Nanobody variants against a bacterial HigA antidote protein

The target is a bacterial HigA family addiction module antidote protein.

Target sequence: MMRNQMRPIHPGEILREEFVVPFGMSGNALARALHVPANRINAILNESRNLTADTALRLARFFGTTPEFWMNLQKTYELRLAEVSTGVVIQRSIKPNQPGLASPDRSSSPKRSKKVA

Starting nanobody, numbered sequentially along its chain: QVQLQESGGGLVAAGGSLRLSCAASGNINSRYIVGWYRQAPGKERELVASILGSILIDYADSVKGRFTISRDNAKNTVYLAMASLKPEDTAVYYCAAMSINVGNVFLTSVDDVDYWGQGTQVTVSS

A model of the two together, with the target as the first chain:
Amino acid sequence: MMRNQMRPIHPGEILREEFVVPFGMSGNALARALHVPANRINAILNESRNLTADTALRLARFFGTTPEFWMNLQKTYELRLAEVSTGVVIQRSIKPNQPGLASPDRSSSPKRSKKVA
Amino acid sequence: QVQLQESGGGLVAAGGSLRLSCAASGNINSRYIVGWYRQAPGKERELVASILGSILIDYADSVKGRFTISRDNAKNTVYLAMASLKPEDTAVYYCAAMSINVGNVFLTSVDDVDYWGQGTQVTVSS
Repeated sequence: MMRNQMRPIHPGEILREEFVVPFGMSGNALARALHVPANRINAILNESRNLTADTALRLARFFGTTPEFWMNLQKTYELRLAEVSTGVVIQRSIKPNQPGLASPDRSSSPKRSKKVA
Repeated sequence: QVQLQESGGGLVAAGGSLRLSCAASGNINSRYIVGWYRQAPGKERELVASILGSILIDYADSVKGRFTISRDNAKNTVYLAMASLKPEDTAVYYCAAMSINVGNVFLTSVDDVDYWGQGTQVTVSS
């Protein structure tokens, strides 16, 4: 039996179980509210279609979230799916780059993750 | 406003189990990521477990396979079931809630947490 914390979670599961069902909405009602075809929303709710940036913007407006929340759900899903399928092979076959062998050039200067103070 | 109240802490022998509860006085809906941090004496507060809704879960590596986070929306309560407890699990455990409006889907920096509980002591004796 697979445990939830180990499986990939599609953004459609979060949208359905934590937003749509508790609000008593149908997929068709949500699609009308977002001004998109019903099959787009129903496919996302059935976890057969990726959540795109356009959909994220519409969901953010309608539910009062950020679009980043929805895109981060999709990103998290894709990474976990890849980790489950090919993560071990990747870890075994690709050697981490050593200091001094690769350019440190990151074309932007975003804040890097650091330990919380 | 949301107020968080932890319970279930105490003294337990190594290998034992405890279940912490975090009851909210407001409605913690799907708009908050909820979870647990812990702080051992002389250490920084560290993430233990995170849950968005009742579905999207993350654990610190040190507790994977031993701790289980869950959420009961009807009781407005988040739980941390702790099994196979070790002396290094000794800490004050804090319930935390963070708005999804930051864009995160897991608990992250302590600075982004909107609400903290008072903490409950867990002591694991050898």

Every structure and binding outcome here is a computed prediction, with nothing measured.

1. Is binding impaired by changing the binder's R to I at position 31 and G to D at position 53? Prediction: Yes, severely. In the starting design, R31 in CDR1 lies against target F19 and hydrogen-bonds to the target's F63 backbone, while G53 in CDR2 grazes target E18. Isoleucine cannot supply that side-chain bond, and aspartate may repel E18, but the variant has no reliable pose to check this against. The starting design remains the incumbent.

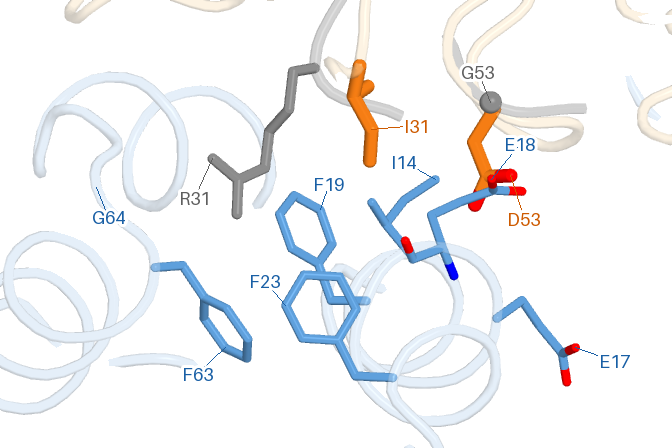
R to I at 31 and G to D at 53, laid onto the earlier pose near target E18, F19 and F63, with old side chains gray, new ones orange and target residues blue. In every panel, a dashed line is a polar contact in that particular model; the discussion ignores those that don't recur across predictions.

2. Would you expect S to N at position 30 and V to S at position 102 to loosen the binder's hold? Prediction: No, the hold tightens. Like the serine before it, N30 rests on target E18 and hydrogen-bonds to its backbone. Position 102 in CDR3 has no stable contact either way. The pose moves, but these contacts do not explain the gain. Both substitutions enter the incumbent.

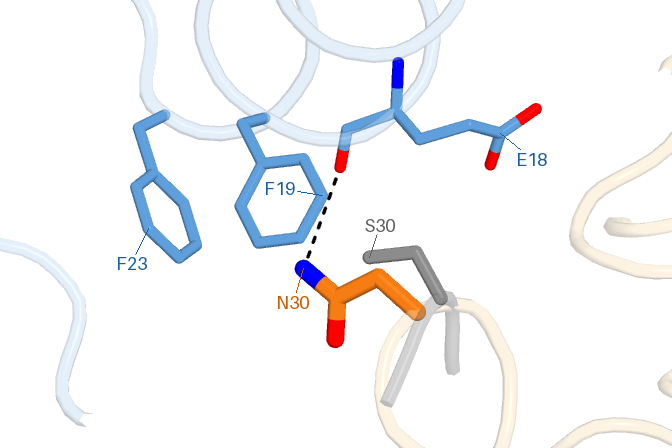
S to N at 30, with target E18, F19 and F23.

3. Could L to Y at position 56 and D to M at position 58 cost the binder some grip? Prediction: No, the grip stays about the same. In CDR2, L56 touches target I9, whereas the larger tyrosine also reaches target M6, I14 and L73. Position 58 goes from brushing target M6 to lying against M2, N4 and M6. This largely nonpolar surface appears to accept bigger side chains without rewarding them, and the incumbent stays.

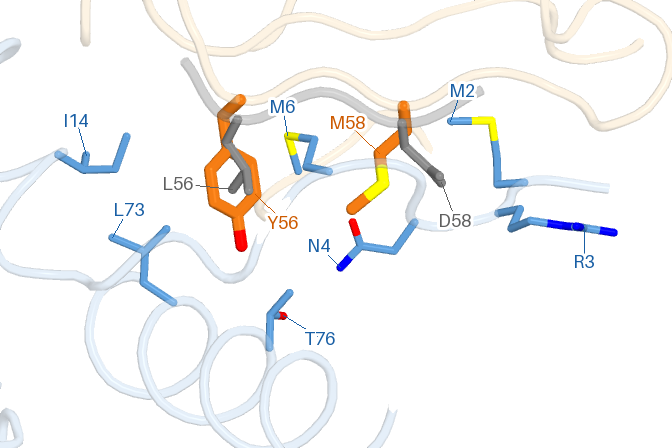
L to Y at 56 and D to M at 58, with target M2, N4, M6, I14 and L73.

4. Is binding impaired by G to N at position 53 and D to T at position 58? Prediction: Yes, greatly. N53 gains a hydrogen bond to target E18, and T58 settles against target N4, but the pose shifts and binder S54 loses its backbone bond to E18. The loop may need glycine's small size or flexibility at 53, although the paired substitution leaves that uncertain. Neither is kept.

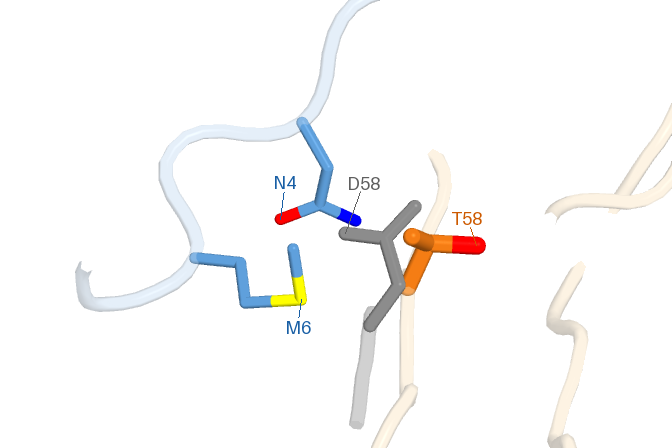
D to T at 58, with target N4 and M6.

5. Would you expect L to F at position 52 and I to V at position 100 to loosen the hold? Prediction: Yes, it loosens. L52 in CDR2 touches target F69, and phenylalanine extends that contact to I14, E18 and F19. The shorter V100 in CDR3 still meets F69. Meanwhile, binder N30 no longer rests on target E18, and binder L56 leaves target I9. Either substitution could be responsible, and the incumbent stands.

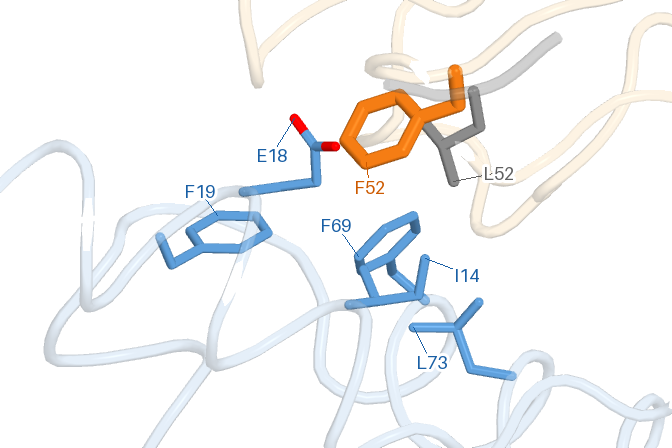
L to F at 52, with target I14, E18, F19 and F69.

6. Could S to D at position 102 and G to I at position 103 cost some grip? Prediction: Yes, a great deal. G103 hydrogen-bonds through its backbone to target N72, whereas I103 makes no lasting contact. Position 102 stays out of steady contact. A branched side chain may distort this stretch of CDR3, though the added charge could also matter. Both substitutions are dropped.

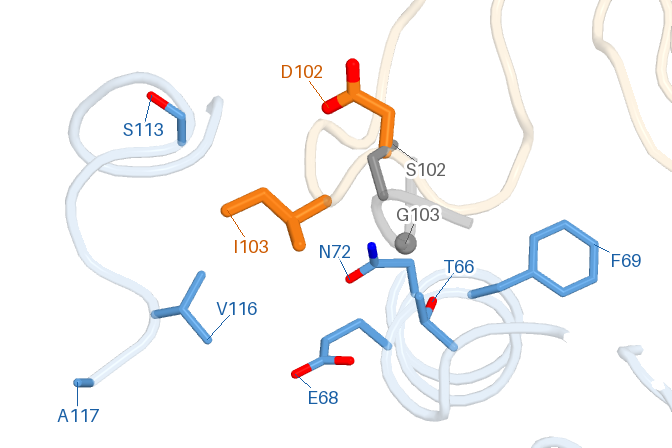
G to I at 103 and S to D at 102, with target T66, E68, F69 and N72.

7. Is binding impaired by S to T at position 54 and F to L at position 106? Prediction: No, it is essentially preserved. T54 keeps the bond to target E18, which uses the binder's backbone and so need not depend on serine. The smaller L106 gives up phenylalanine's contacts with target M6 and T76, suggesting that they contribute little. The incumbent is retained.

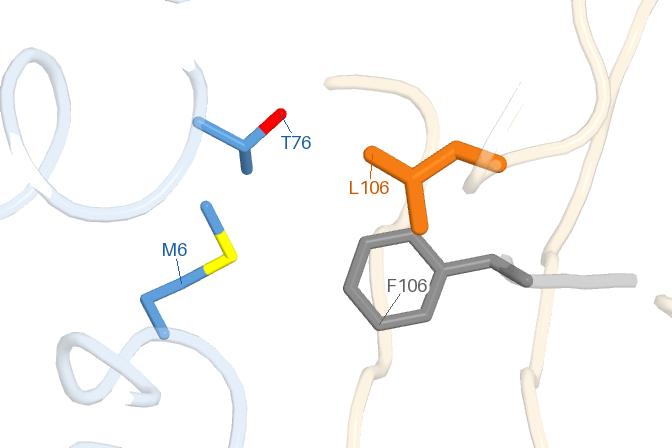
F to L at 106, with target M6 and T76.

8. Would you expect G to S at position 53 and F to L at position 106 to loosen the hold? Prediction: Yes, sharply. S53 hydrogen-bonds to target E18 as binder S54 loses its backbone bond there, and L106 trades target M6 and T76 for R3. Since L106 is tolerated in variant 7, suspicion falls on position 53, where even a small side chain may disturb the loop. The incumbent is unchanged.

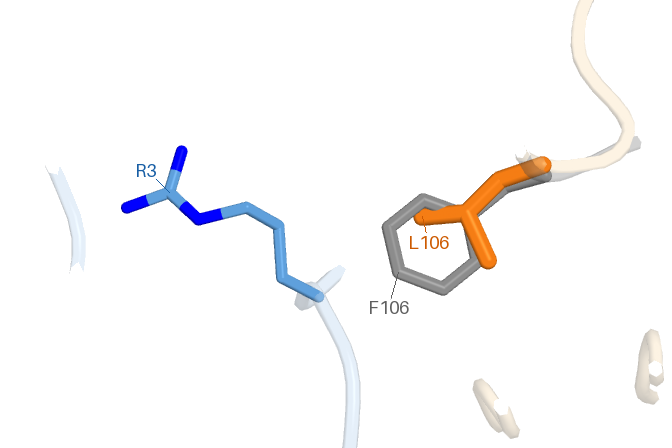
F to L at 106, with the old binder laid onto the new pose beside target R3.

9. Could I to S at position 55 and N to R at position 101 cost some grip? Prediction: No, the grip tightens. I55 in CDR2 lies against target I9, E13, I14 and E17, while serine instead hydrogen-bonds to E13. A small polar group plausibly suits these acidic neighbors better. N101 only skims the target's G64 to T66 loop, whereas the longer arginine bonds to the G64 backbone. Both are carried forward, even though binder S54 loses its backbone bond to target E18.

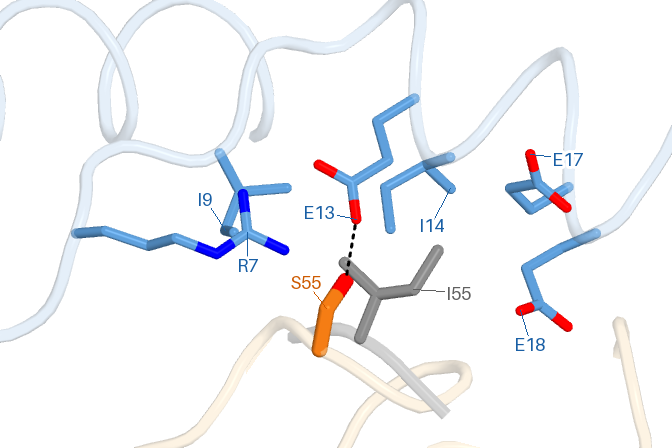
I to S at 55, with target I9, E13, I14 and E17.

10. Is binding impaired by L to D at position 56 and I to S at position 100? Prediction: Yes, severely. In the incumbent, L56 meets target I9 and I100 meets target F69. The variant yields no trustworthy pose. Replacing two hydrophobic contacts with charged or polar groups is a likely cause, though their shares cannot be separated. Neither is adopted.

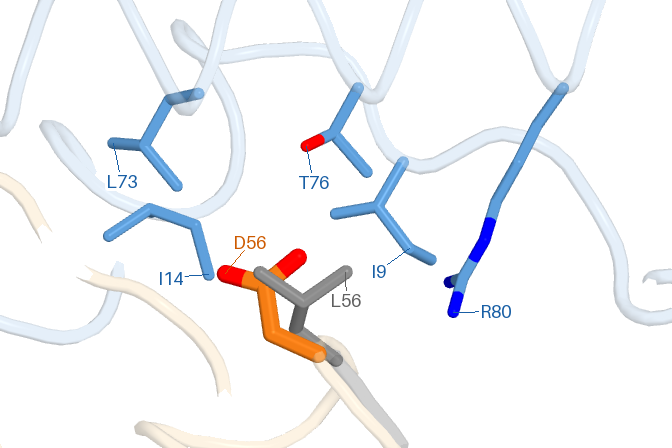
L to D at 56, laid onto the earlier pose near target I9, I14 and L73.

11. Would you expect N to S at position 30 and R to N at position 101 to loosen the hold? Prediction: No, the hold is roughly unchanged. Both restore starting residues. S30 makes the same contacts with target E18 as asparagine, while N101 loses the bond to the target's G64 backbone. This hints that the earlier gains owe more to binder S55 and S102, though neither is tested alone. The incumbent keeps N30 and R101.

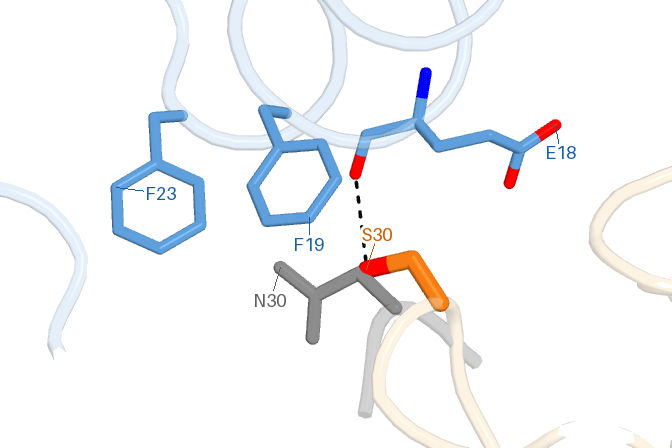
N to S at 30, with target E18, F19 and F23.

12. Could L to F at position 52 and M to L at position 98 cost some grip? Prediction: No, the grip tightens. F52 adds target I14 and F19 to leucine's contact with F69, a nonpolar cluster suited to an aromatic ring. Position 98 in CDR3 has no steady contact before or after. Binder S54 regains its backbone bond to target E18, and binder L56 now reaches target I14 and L73. F52 also appears in the weaker variant 5, so any benefit seems to depend on the accompanying residues. Both substitutions join the incumbent.

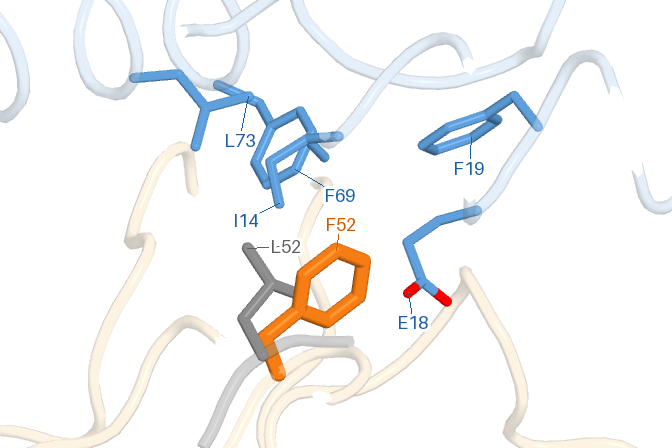
L to F at 52, with target I14, F19, F69 and L73.

13. Is binding impaired by S to T at position 55 and S to N at position 102? Prediction: Yes, it is impaired. In the current pose, serine and threonine at 55 both only brush the target around I9, E13 and I14, and both residues at 102 just graze target T66. Binder R101 loses a bond to the target's T65 backbone, but the substituted residues' own contacts offer no explanation. Both serines stay.

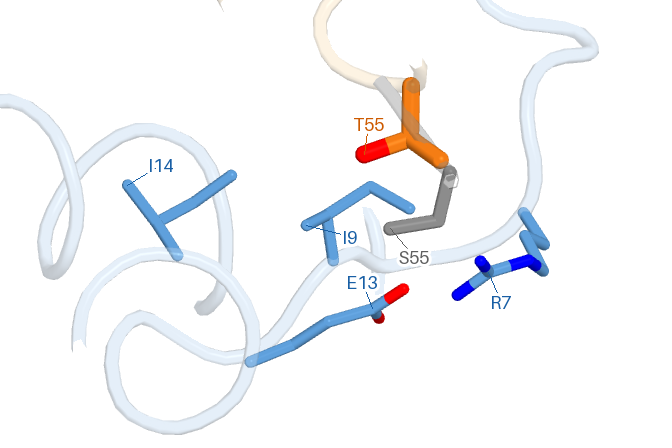
S to T at 55, with target R7, I9, E13 and I14.

14. Would you expect R to K at position 101 and G to T at position 103 to loosen the hold? Prediction: Yes, greatly. R101 bonds to the target's G64 and T65 backbones, and through its own backbone to T66. Lysine keeps the charge but loses all three bonds. T103 preserves the backbone bond to target N72 and presses against E68. Since variant 11 tolerates losing arginine in an earlier background, and variant 6 also suffers without G103, the glycine may matter more. The incumbent stands.

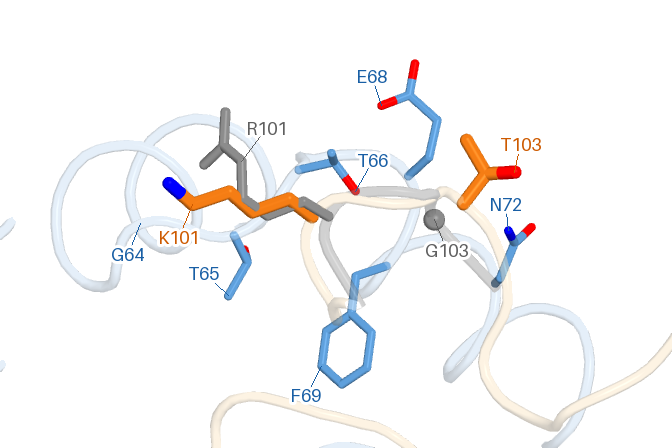
G to T at 103 and R to K at 101, with target G64, T65, T66, E68 and N72.

15. Could L to H at position 56 and S to A at position 102 cost some grip? Prediction: Yes, much of it. L56 sits against target I9, I14 and L73, whereas histidine leaves I9 and L73 and hydrogen-bonds to E13 and E18. A102 loses serine's faint contact with target T66. In the shifted pose, binder F52 leaves target F69 and binder R101 loses its bond to target G64. The new polar bonds apparently cannot make up for these losses, and the variant is set aside.

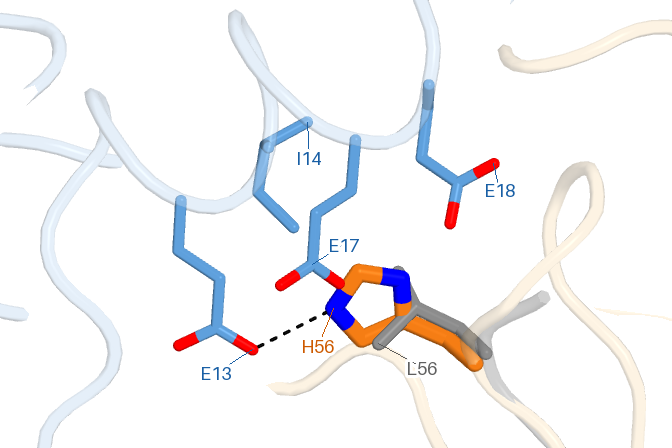
L to H at 56, with the old binder laid onto the new pose near target E13, I14, E17 and E18.

Variant 12 is the best design overall, with a confidently modeled interface and far stronger predicted binding than the starting nanobody. It carries N30, F52, S55, L98, R101 and S102.

Final sequence: QVQLQESGGGLVAAGGSLRLSCAASGNINNRYIVGWYRQAPGKERELVASIFGSSLIDYADSVKGRFTISRDNAKNTVYLAMASLKPEDTAVYYCAALSIRSGNVFLTSVDDVDYWGQGTQVTVSS

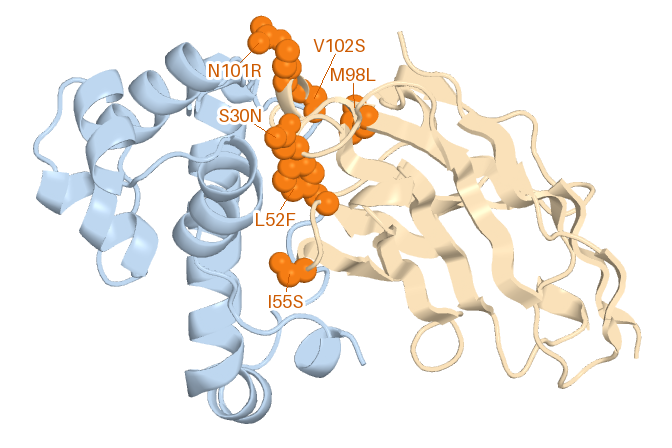
The final complex, with the target pale blue, the binder pale orange and side chains that differ from the start as orange spheres.

What does this target want from a binder? The predictions favor hydrophobic side chains at binder positions 52, 56, 100 and 105, covering target I9, I14, F19, F69 and L73. The best design uses F52, L56, I100 and the never-varied V105, and tyrosine appears acceptable at 56. Around this core, binder N30 and S54 hydrogen-bond to target E18, R101 to the target's G64 to T66 loop, and G103 to target N72. Each bond involves a backbone, and there seems to be some side-chain latitude at 30, 54 and 101, as there is at 106.

The predictions also favor serine at binder positions 55 and 102, and glycine at 53 and 103. They argue against replacing either glycine, putting aspartate or histidine at 56, or shrinking I100, although all this evidence comes from paired substitutions. Extra contacts alone are a poor guide, since several variants gain hydrogen bonds while their predicted binding falls.